# Nanobody replacements against a bacterial endonuclease

Our target is a bacterial endonuclease: MWFCYIVKCSDSSYYVGITKDLESRVSEHNAGYGSAYTAARRPVRLLWYEEHETRSSATKREGQIKRWRRAQKETLIAERSHSPV

Our starting binder is this nanobody, numbered sequentially along its chain, as is the target: QVQLVESGGGVVQPGRSLRLSCAASGSDFYISRMGWYRQAPGKQRELVASIRSADGKINYADSVKGRFTISRDNSKNTMYLQMNSLKPEDTAVYYCYAKALVLNSEGEFVFEDYWGQGTQVTVSS

Co-folded model of the target and the binder:
């Protein structure tokens, strides 16, 4: 199982990535070992994720979302509207 | 929010087997780890076995290695503990545990710990 995910950084920017382990990856970002971008903008908070059976599928989704404008990312995050009842 | 329901506890003779089940249910959750803990009268709660979802890594307490087997059916979000060669020392309340990623009221995904109500296992002649 692979995940494509979006975190919100401390400067309100979004970072898009993939991982096999969401818990470990978010922890790495907040410990400063995730990427240079997020290390400078800690803490990060997980706003969205999507399950993918393959790394290839997750990578394709990651590339797609990275090219989106901010408003498109925000629409995606809002559309996860399986909000608790 | 995640709900954990255990089943399969009971009274058995030494040397026999039991199989515990724990079903996780709820909405918008992903379980990162599941496990079994137990608490015998007068003792602290202790880890029995755990399984990590990301890579399937399993840990066992030394006292149960070779006798107990944890497994998980990801399609049903159900975990099992096969307990073989049971001893009186295994008598305890067994608790299902899960760490799950859930959406909070602020629109953020966070990891939370969840516990079942427990199921009694009694091993006696």
């Amino acid at each position: 199982m692979w995940f494509c995910y979006i975190v919100k950084c401390s400067d309100s920017s979004y970072y898009v990535g993939i991982t096999k382990d969401l818990e470990s990856r978010v922890s790495e970002h907040n410990a400063g070992y995730g990427s240079a971008y997020t290390a400078a903008r800690r803490p990060v908070r997980l706003l969205w994720y999507e399950e993918h059976e393959t790394r290839s599928s997750a990578t394709k989704r990651e590339g797609q979302i990275k090219r989106w404008r901010r408003a498109q990312k925000e629409t995606l995050i809002a559309e996860r509207s399986h909000s608790p009842v | 929010q995640v709900q954990l329901v255990e089943s399969g506890g009971g009274v058995v003779q030494p040397g026999r087997s039991l199989r515990l089940s724990c079903a996780a249910s709820g909405s918008d959750f992903y379980i990162s780890r599941m496990g079994w803990y137990r608490q015998a009268p007068g003792k602290q709660r202790e880890l029995v076995a755990s399984i990590r979802s990301a890579d399937g890594k399993i840990n066992y307490a030394d006292s149960v290695k070779g006798r107990f087997t944890i497994s998980r059916d990801n399609s049903k979000n159900t975990m099992y503990l096969q307990m073989n060669s049971l001893k009186p020392e295994d008598t305890a309340v067994y608790y299902c545990y899960a760490k799950a990623l859930v959406l909070n009221s602020e629109g953020e995904f966070v990891f939370e710990d969840y516990w079942g109500q427990g199921t009694q296992v009694t091993v006696s002649s």

Every structure you'll meet is predicted, and every outcome comes from comparing computed interfaces rather than from measurement.

## Aspartate in place of Phe109

Let's begin in the binder's CDR3, with aspartate in place of Phe109. The phenylalanine lies against target Leu46, Leu47, Trp48, Tyr49 and Arg80, and its backbone hydrogen-bonds to that of Leu46.

Swapped into the starting sequence, our working design for now, this replacement impairs predicted binding. The mutant can't be placed on the target with any confidence. Probably a small, charged side chain is a poor match for this largely hydrophobic patch.

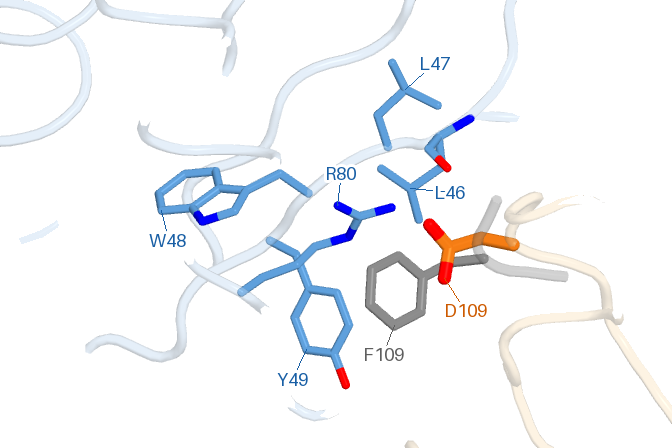
Aspartate (orange) in place of Phe109 (gray), overlaid on the earlier pose, with target Leu46, Leu47, Trp48, Tyr49 and Arg80 in blue. The close-ups each come from a single predicted structure, whose polar contacts are dashed; a bond that most other predictions lack is treated as absent in the text.

## Tryptophan in place of Tyr30

Over in CDR1, Tyr30 rests on target Phe3, and we try tryptophan there. Honestly, this mutant looks like a step backward in the prediction. Tryptophan still touches Phe3, so the contacts don't explain the loss. We keep tyrosine.

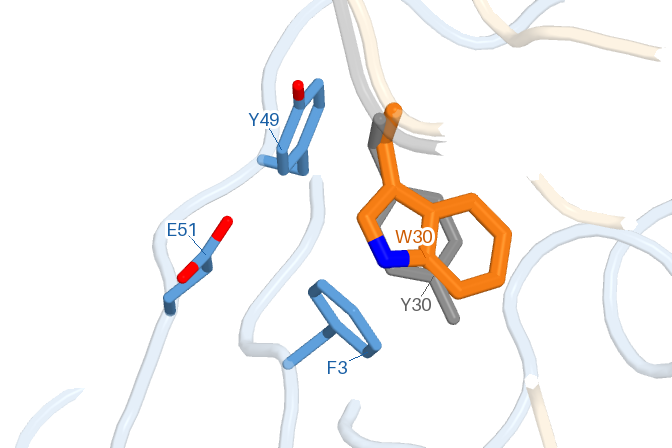
Tryptophan in place of Tyr30, with target Phe3, Tyr49 and Glu51.

## Asparagine in place of Asp28, threonine in place of Ser53, serine in place of Ala54

Now three replacements together. Asp28 in CDR1 touches target His82. In CDR2, Ser53 has no steady partner, and Ala54 sits against target Asp21.

The trio leaves the nanobody a stronger predicted binder, and becomes the working design. Neither Asn28 nor Thr53 holds on to the target, while Ser54 keeps the packing on Asp21 and adds a hydrogen bond. That bond is a plausible explanation, but we can't separate the three contributions.

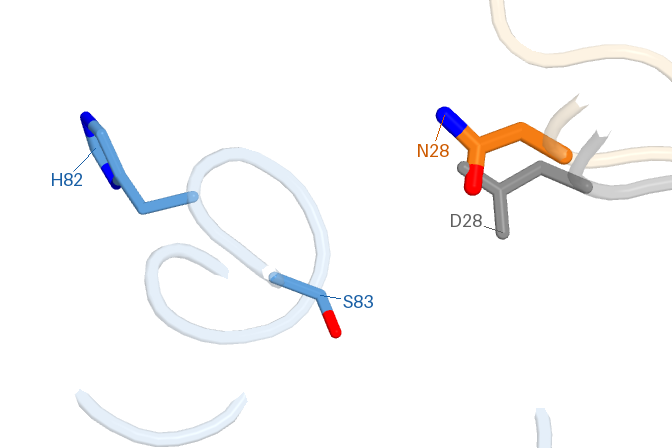
Asparagine in place of Asp28, with target His82 and Ser83.

## Tyrosine in place of Lys99

Lys99 in CDR3 forms a salt bridge with target Glu23. Put into the working design, tyrosine makes no real difference to predicted binding. The ring packs against Glu23, and binder Ser32 now does too, which may offset the lost bridge. We carry on with lysine.

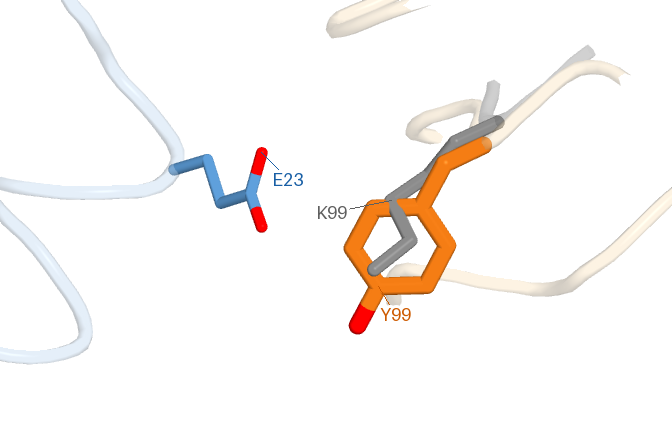
Tyrosine in place of Lys99, with target Glu23.

## Leucine in place of Tyr30, isoleucine in place of Ser54, phenylalanine in place of Leu103

In the working design, Tyr30 touches target Phe3 and Tyr49, Ser54 hydrogen-bonds to target Asp21, and Leu103 in CDR3 leans on target Arg80. Frankly, the modelled mutant looks like a big step backward.

Leu30 keeps only Phe3. Ile54 meets target Lys20 and Asp21 without a hydrogen bond, and Phe103 reaches target Arg80 and Pro84. Elsewhere, binder Asn28 picks up target His82, while binder Ser32 loses its hydrogen bond to target Glu23. The added packing apparently can't make up for the lost polar contacts.

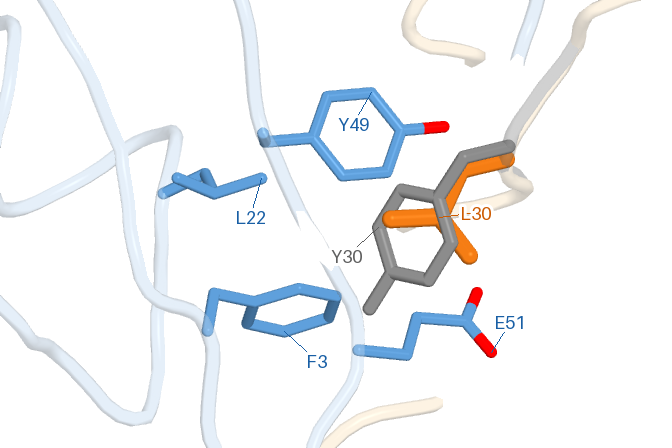
Leucine in place of Tyr30, with target Phe3, Leu22, Tyr49 and Glu51.

## Tryptophan in place of Phe109

Back to binder Phe109, which covers target Leu46 through Tyr49 and Arg80. Tryptophan here leaves us with a weaker predicted binder. The backbone bond to Leu46 survives, but the contacts with Trp48 and Arg80 go. The double ring may be too bulky to settle into the same spot.

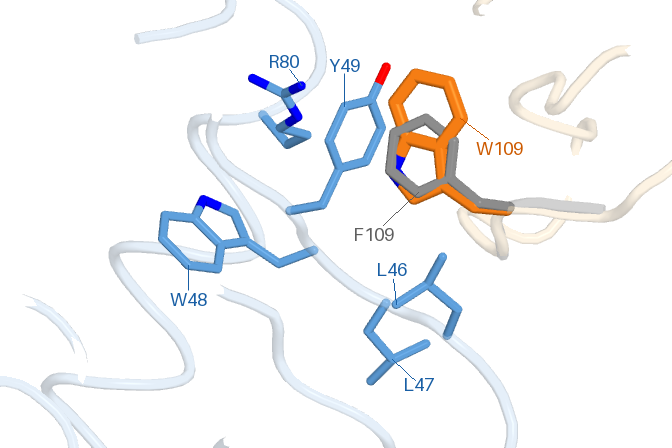
Tryptophan in place of Phe109, with target Leu46 through Tyr49 and Arg80.

## Tryptophan in place of Leu101, glutamine in place of Leu103

Both leucines are in CDR3, with Leu101 against target Leu46 and Tyr49, and Leu103 against target Arg80. Introduced together, the replacements weaken computed binding.

Trp101 touches target Leu22, Val26 and Leu46, and Gln103 hydrogen-bonds to target Ser81. But the binder loses Lys99's bridge to Glu23, Gly107's backbone bond to Arg80 and Phe109's contact with Trp48. The new side chains seem to gain their contacts at their neighbours' expense.

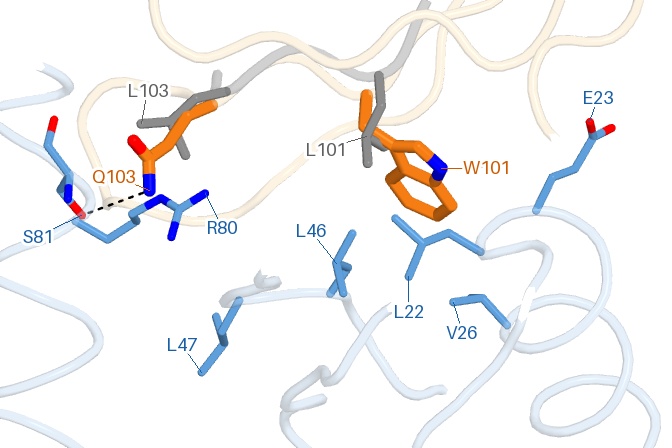
Tryptophan and glutamine in place of Leu101 and Leu103, with target Leu22, Val26, Leu46, Arg80 and Ser81.

## Lysine in place of Val102

Between those leucines sits Val102, which makes no lasting contact with the target. Honestly, the lysine mutant looks like a large improvement in the prediction, and we carry it forward.

Lys102 has no steady partner either. Instead, binder Tyr30 gains packing on target Leu22 and a backbone hydrogen bond to target Tyr49, and binder Ser32 packs against target Glu23. The effect may be indirect, through loop shape or charge, but the contacts don't tell us how.

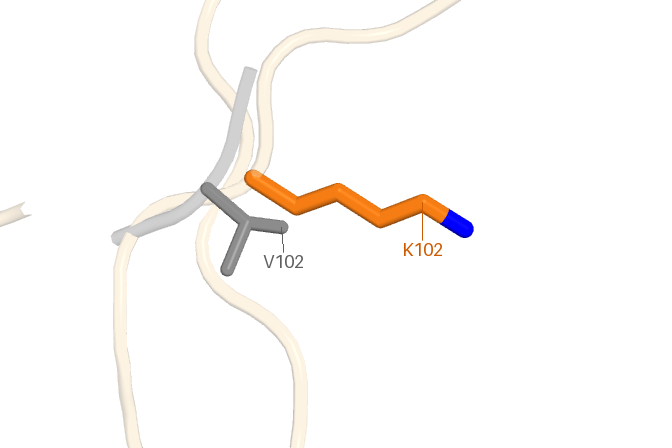
Lysine in place of Val102, with no target residue near enough to draw.

## Proline in place of Leu103, isoleucine in place of Glu108

Binder Leu103 touches target Arg80. Glu108, also in CDR3, lies against target Arg45 and Leu47 and forms a salt bridge with that arginine. This pair of replacements leaves the nanobody a weaker binder, as modelled.

Pro103 has no stable contact, and Ile108 only packs against Arg45. Binder Tyr30, Ser32 and Phe109 each lose some packing too. Proline may distort the loop, and the missing bridge may contribute.

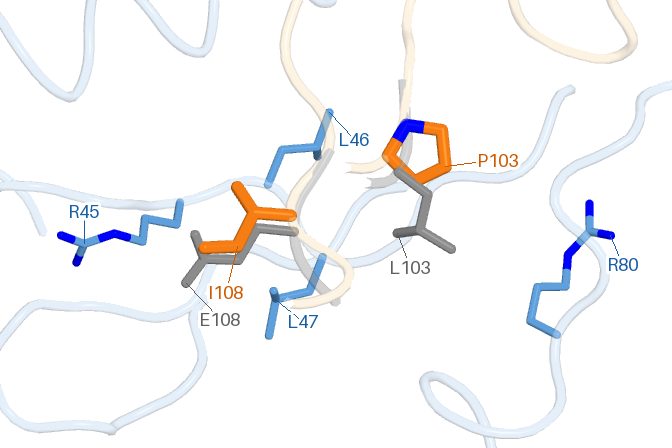
Proline and isoleucine in place of Leu103 and Glu108, with target Arg45, Leu46, Leu47 and Arg80.

## Arginine in place of Ser32, tyrosine in place of Leu101

Ser32 in CDR1 hydrogen-bonds to target Glu23, and binder Leu101 rests on target Leu46 and Tyr49. Swapped into the working design, these replacements severely impair predicted binding. No reliable arrangement of the complex emerges. Both side chains grow, so crowding is a reasonable guess, though either could be responsible.

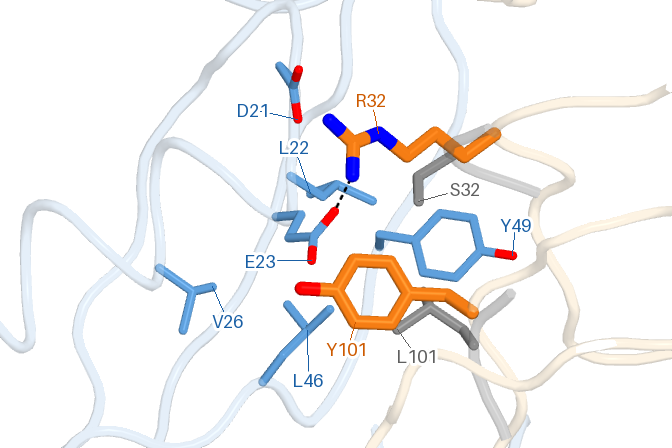
Arginine and tyrosine in place of Ser32 and Leu101, with target Glu23, Leu46 and Tyr49.

## Arginine in place of Lys99

What about arginine where binder Lys99 pairs with target Glu23? This mutant looks like a wash in the prediction. Arginine keeps the bridge and adds packing on Glu23, but binder Tyr30 and Ser32 lose their packing on target Leu22 and Glu23, respectively. Perhaps these cancel out. We don't adopt it.

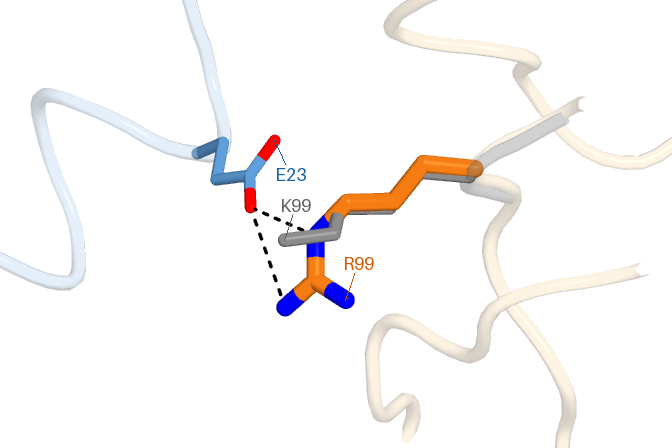
Arginine in place of Lys99, with target Glu23.

## Serine in place of Lys99, lysine in place of Leu101

Here we change both the binder's Lys99, bridged to target Glu23, and its Leu101, seated on target Leu46 and Tyr49. That leaves a far weaker predicted binder, with no dependable placement on the target. Removing a partner for the acid while putting a charge against a hydrophobic surface probably costs too much.

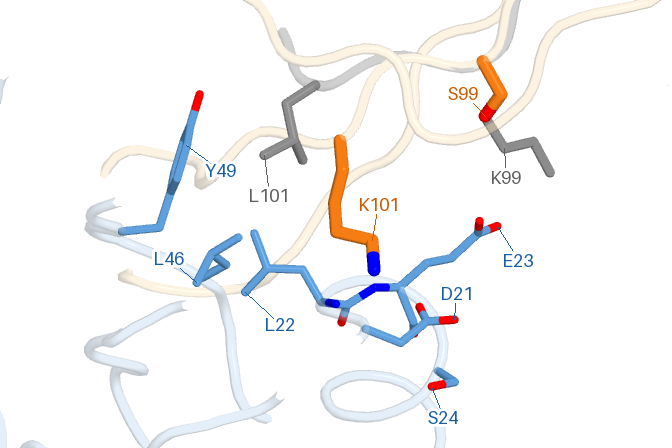
Serine and lysine in place of Lys99 and Leu101, overlaid on the earlier pose, with target Glu23, Leu46 and Tyr49.

## Threonine in place of Ser54

Binder Ser54 touches target Asp21 and hydrogen-bonds to it. Brought into the working design, threonine sharply reduces expected binding.

It still touches Asp21, but the hydrogen bond is gone, and binder Tyr30 and Ser32 again lose packing on target Leu22 and Glu23. So having a hydroxyl isn't enough. The extra methyl group may turn it away from its partner.

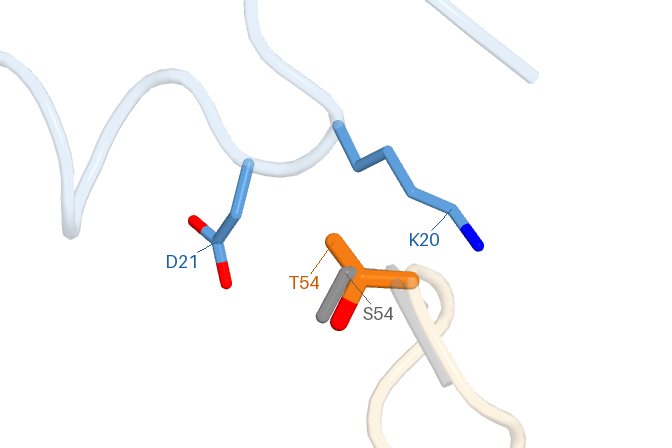
Threonine in place of Ser54, with target Lys20 and Asp21.

## Valine in place of Glu108, leucine in place of Phe109

Recall that binder Glu108 bridges to target Arg45, while Phe109 covers target Leu46 through Tyr49 and Arg80. Honestly, the modelled mutant looks like a draw, so the working design stands.

Val108 only packs against Arg45. Leu109 loses Arg80 but keeps the backbone bond and the whole hydrophobic stretch, and binder Phe29 gains target Tyr49. This suggests that neither the bridge at 108 nor an aromatic ring at 109 is indispensable.

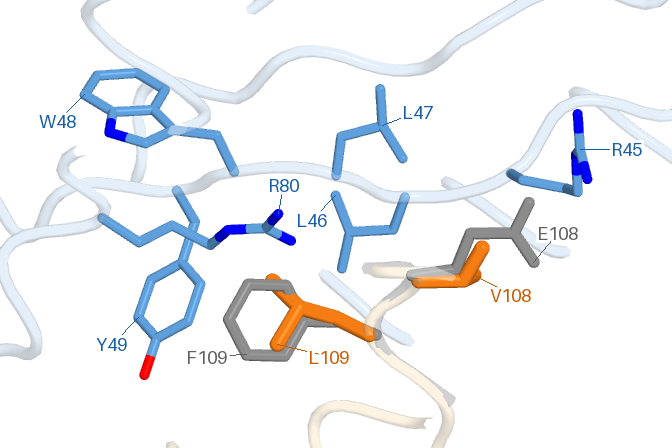
Valine and leucine in place of Glu108 and Phe109, with target Arg45 through Tyr49 and Arg80.

## Phenylalanine in place of Leu103

Now we replace binder Leu103, the neighbour of target Arg80, by itself. Phenylalanine leaves the nanobody about as good a predicted binder, and leucine stays. The ring also lies against Arg80, apparently doing the same job. That hints that the earlier triple mutant containing Phe103 suffered from its other replacements.

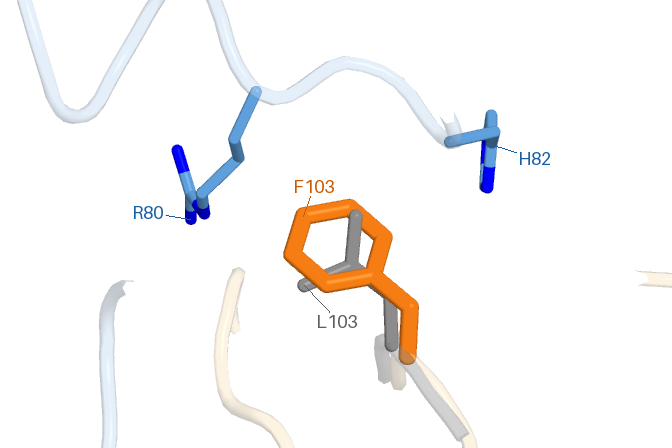
Phenylalanine in place of Leu103, with target Arg80 and His82.

## Leucine in place of Phe111

Phe111 in CDR3 sits against Leu22 and Glu23 on a target helix. Swapped in here, leucine greatly impairs computed binding.

It keeps only Glu23. Binder Leu101 shifts to Leu22, giving up target Leu46 and Tyr49, and the backbone bond to Tyr49 passes from binder Tyr30 to Phe29. The ring probably fills a space that keeps the surrounding contacts aligned.

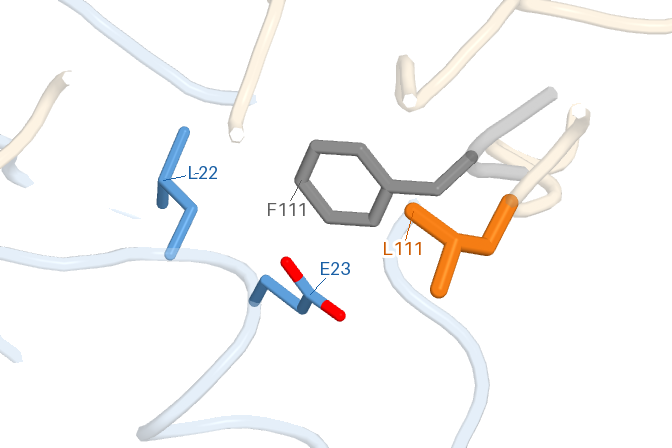
Leucine in place of Phe111, with target Leu22 and Glu23.

## Asparagine in place of Asp55, tyrosine in place of Lys99

Asp55 in CDR2 has no steady target partner, and binder Lys99 bridges to target Glu23. This mutant looks like an improvement in the prediction, and becomes our working design.

Asn55 makes no lasting contact, and Tyr99 packs against Glu23. But notice that binder Arg52 now forms salt bridges with both target Asp21 and Glu23. Tyrosine alone is neutral in an earlier background, so removing a nearby negative charge may free that arginine, though we never see Asn55 on its own.

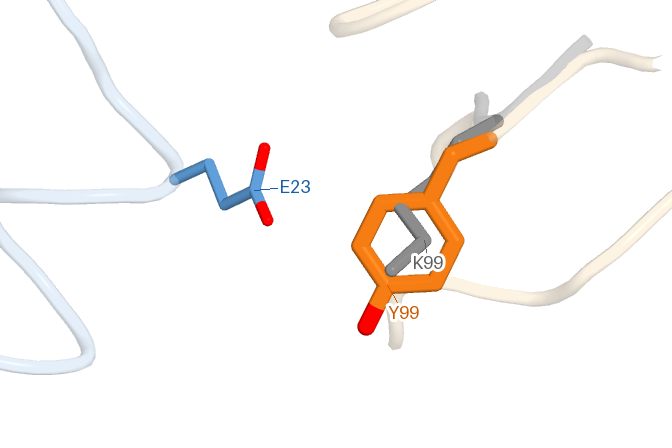
Tyrosine in place of Lys99, with target Glu23.

## Histidine in place of Arg52, phenylalanine in place of Glu108

Binder Arg52 pairs with target Asp21 and Glu23, and binder Glu108 with target Arg45. Replacing both leaves a much weaker predicted binder.

His52 only grazes the two acids. Phe108 lies against target Lys8, Arg45 and Leu47, while binder Glu106 takes over the bridge to Arg45. Since another mutant tolerates losing Glu108, the shorter, mostly neutral histidine is the likelier cause, though it isn't isolated here.

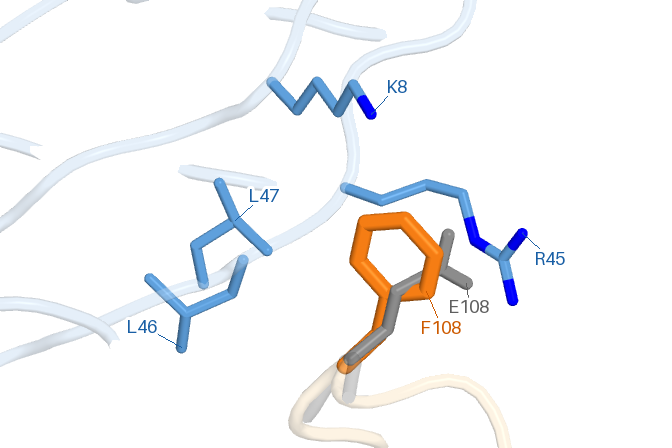
Phenylalanine in place of Glu108, with target Lys8, Arg45, Leu46 and Leu47.

## Proline in place of Ser32, arginine in place of Tyr99, arginine in place of Leu103

Binder Ser32 hydrogen-bonds to target Glu23, Tyr99 packs against the same residue, and Leu103 touches target Arg80. Put into the working design, these replacements badly impair modelled binding.

Pro32 hardly reaches Glu23. Arg99 bridges to it, but binder Arg52 no longer does, and Arg103 hydrogen-bonds to the backbone of target Ile77. We may simply be trading one bridge for another while giving up serine's hydrogen bond and leucine's packing.

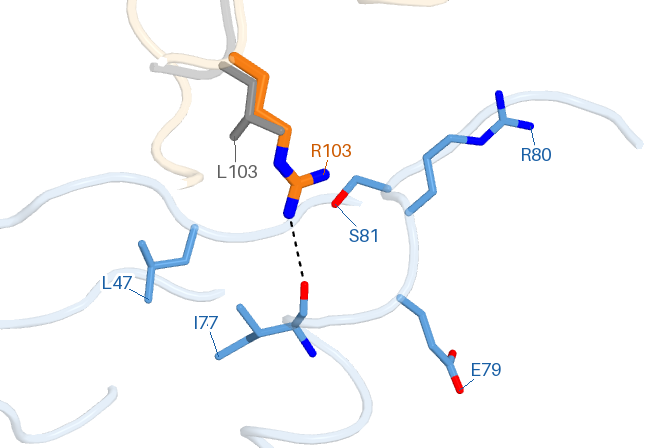
Arginine in place of Leu103, with target Leu47, Ile77, Glu79, Arg80 and Ser81.

## What this target wants

Our best design carries Asn28, Thr53, Ser54, Asn55, Tyr99 and Lys102. It has a confidently modelled interface and is predicted to bind far better than the starting nanobody.

Here is its sequence: QVQLVESGGGVVQPGRSLRLSCAASGSNFYISRMGWYRQAPGKQRELVASIRTSNGKINYADSVKGRFTISRDNSKNTMYLQMNSLKPEDTAVYYCYAYALKLNSEGEFVFEDYWGQGTQVTVSS

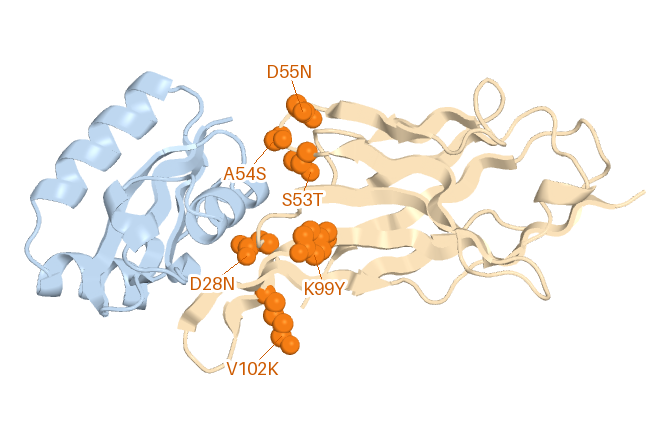
The final complex, with the target pale blue, the binder pale orange and the replaced side chains as orange spheres.

So what do the predictions favor? Around the target's acidic Asp21 and Glu23, they favor small hydrogen-bond donors, the binder's Ser32 and Ser54, backed by salt bridges from Arg33 and Arg52. Binder position 99 accepts lysine, arginine or tyrosine when changed alone, and the best design pairs tyrosine with Asn55.

Across the target's Leu46 to Tyr49 strand, Leu22 and Phe3, they favor well-fitted hydrophobic side chains: the binder's Tyr30, Leu101, Phe109 and Phe111, with 109 also pairing backbone to backbone. Leucine at 109 is tolerated alongside Val108, and either leucine or phenylalanine at 103 suits target Arg80.

They argue against tryptophan at binder position 30 or 109, aspartate at 109, threonine at 54 and leucine at 111. Mutants with bulk or charge at 101, or proline at 32 or 103, also fare worse, though always with other replacements present. Finally, look beyond the contact residues, because the predictions strongly favor Lys102, which has no steady contact with the target at all.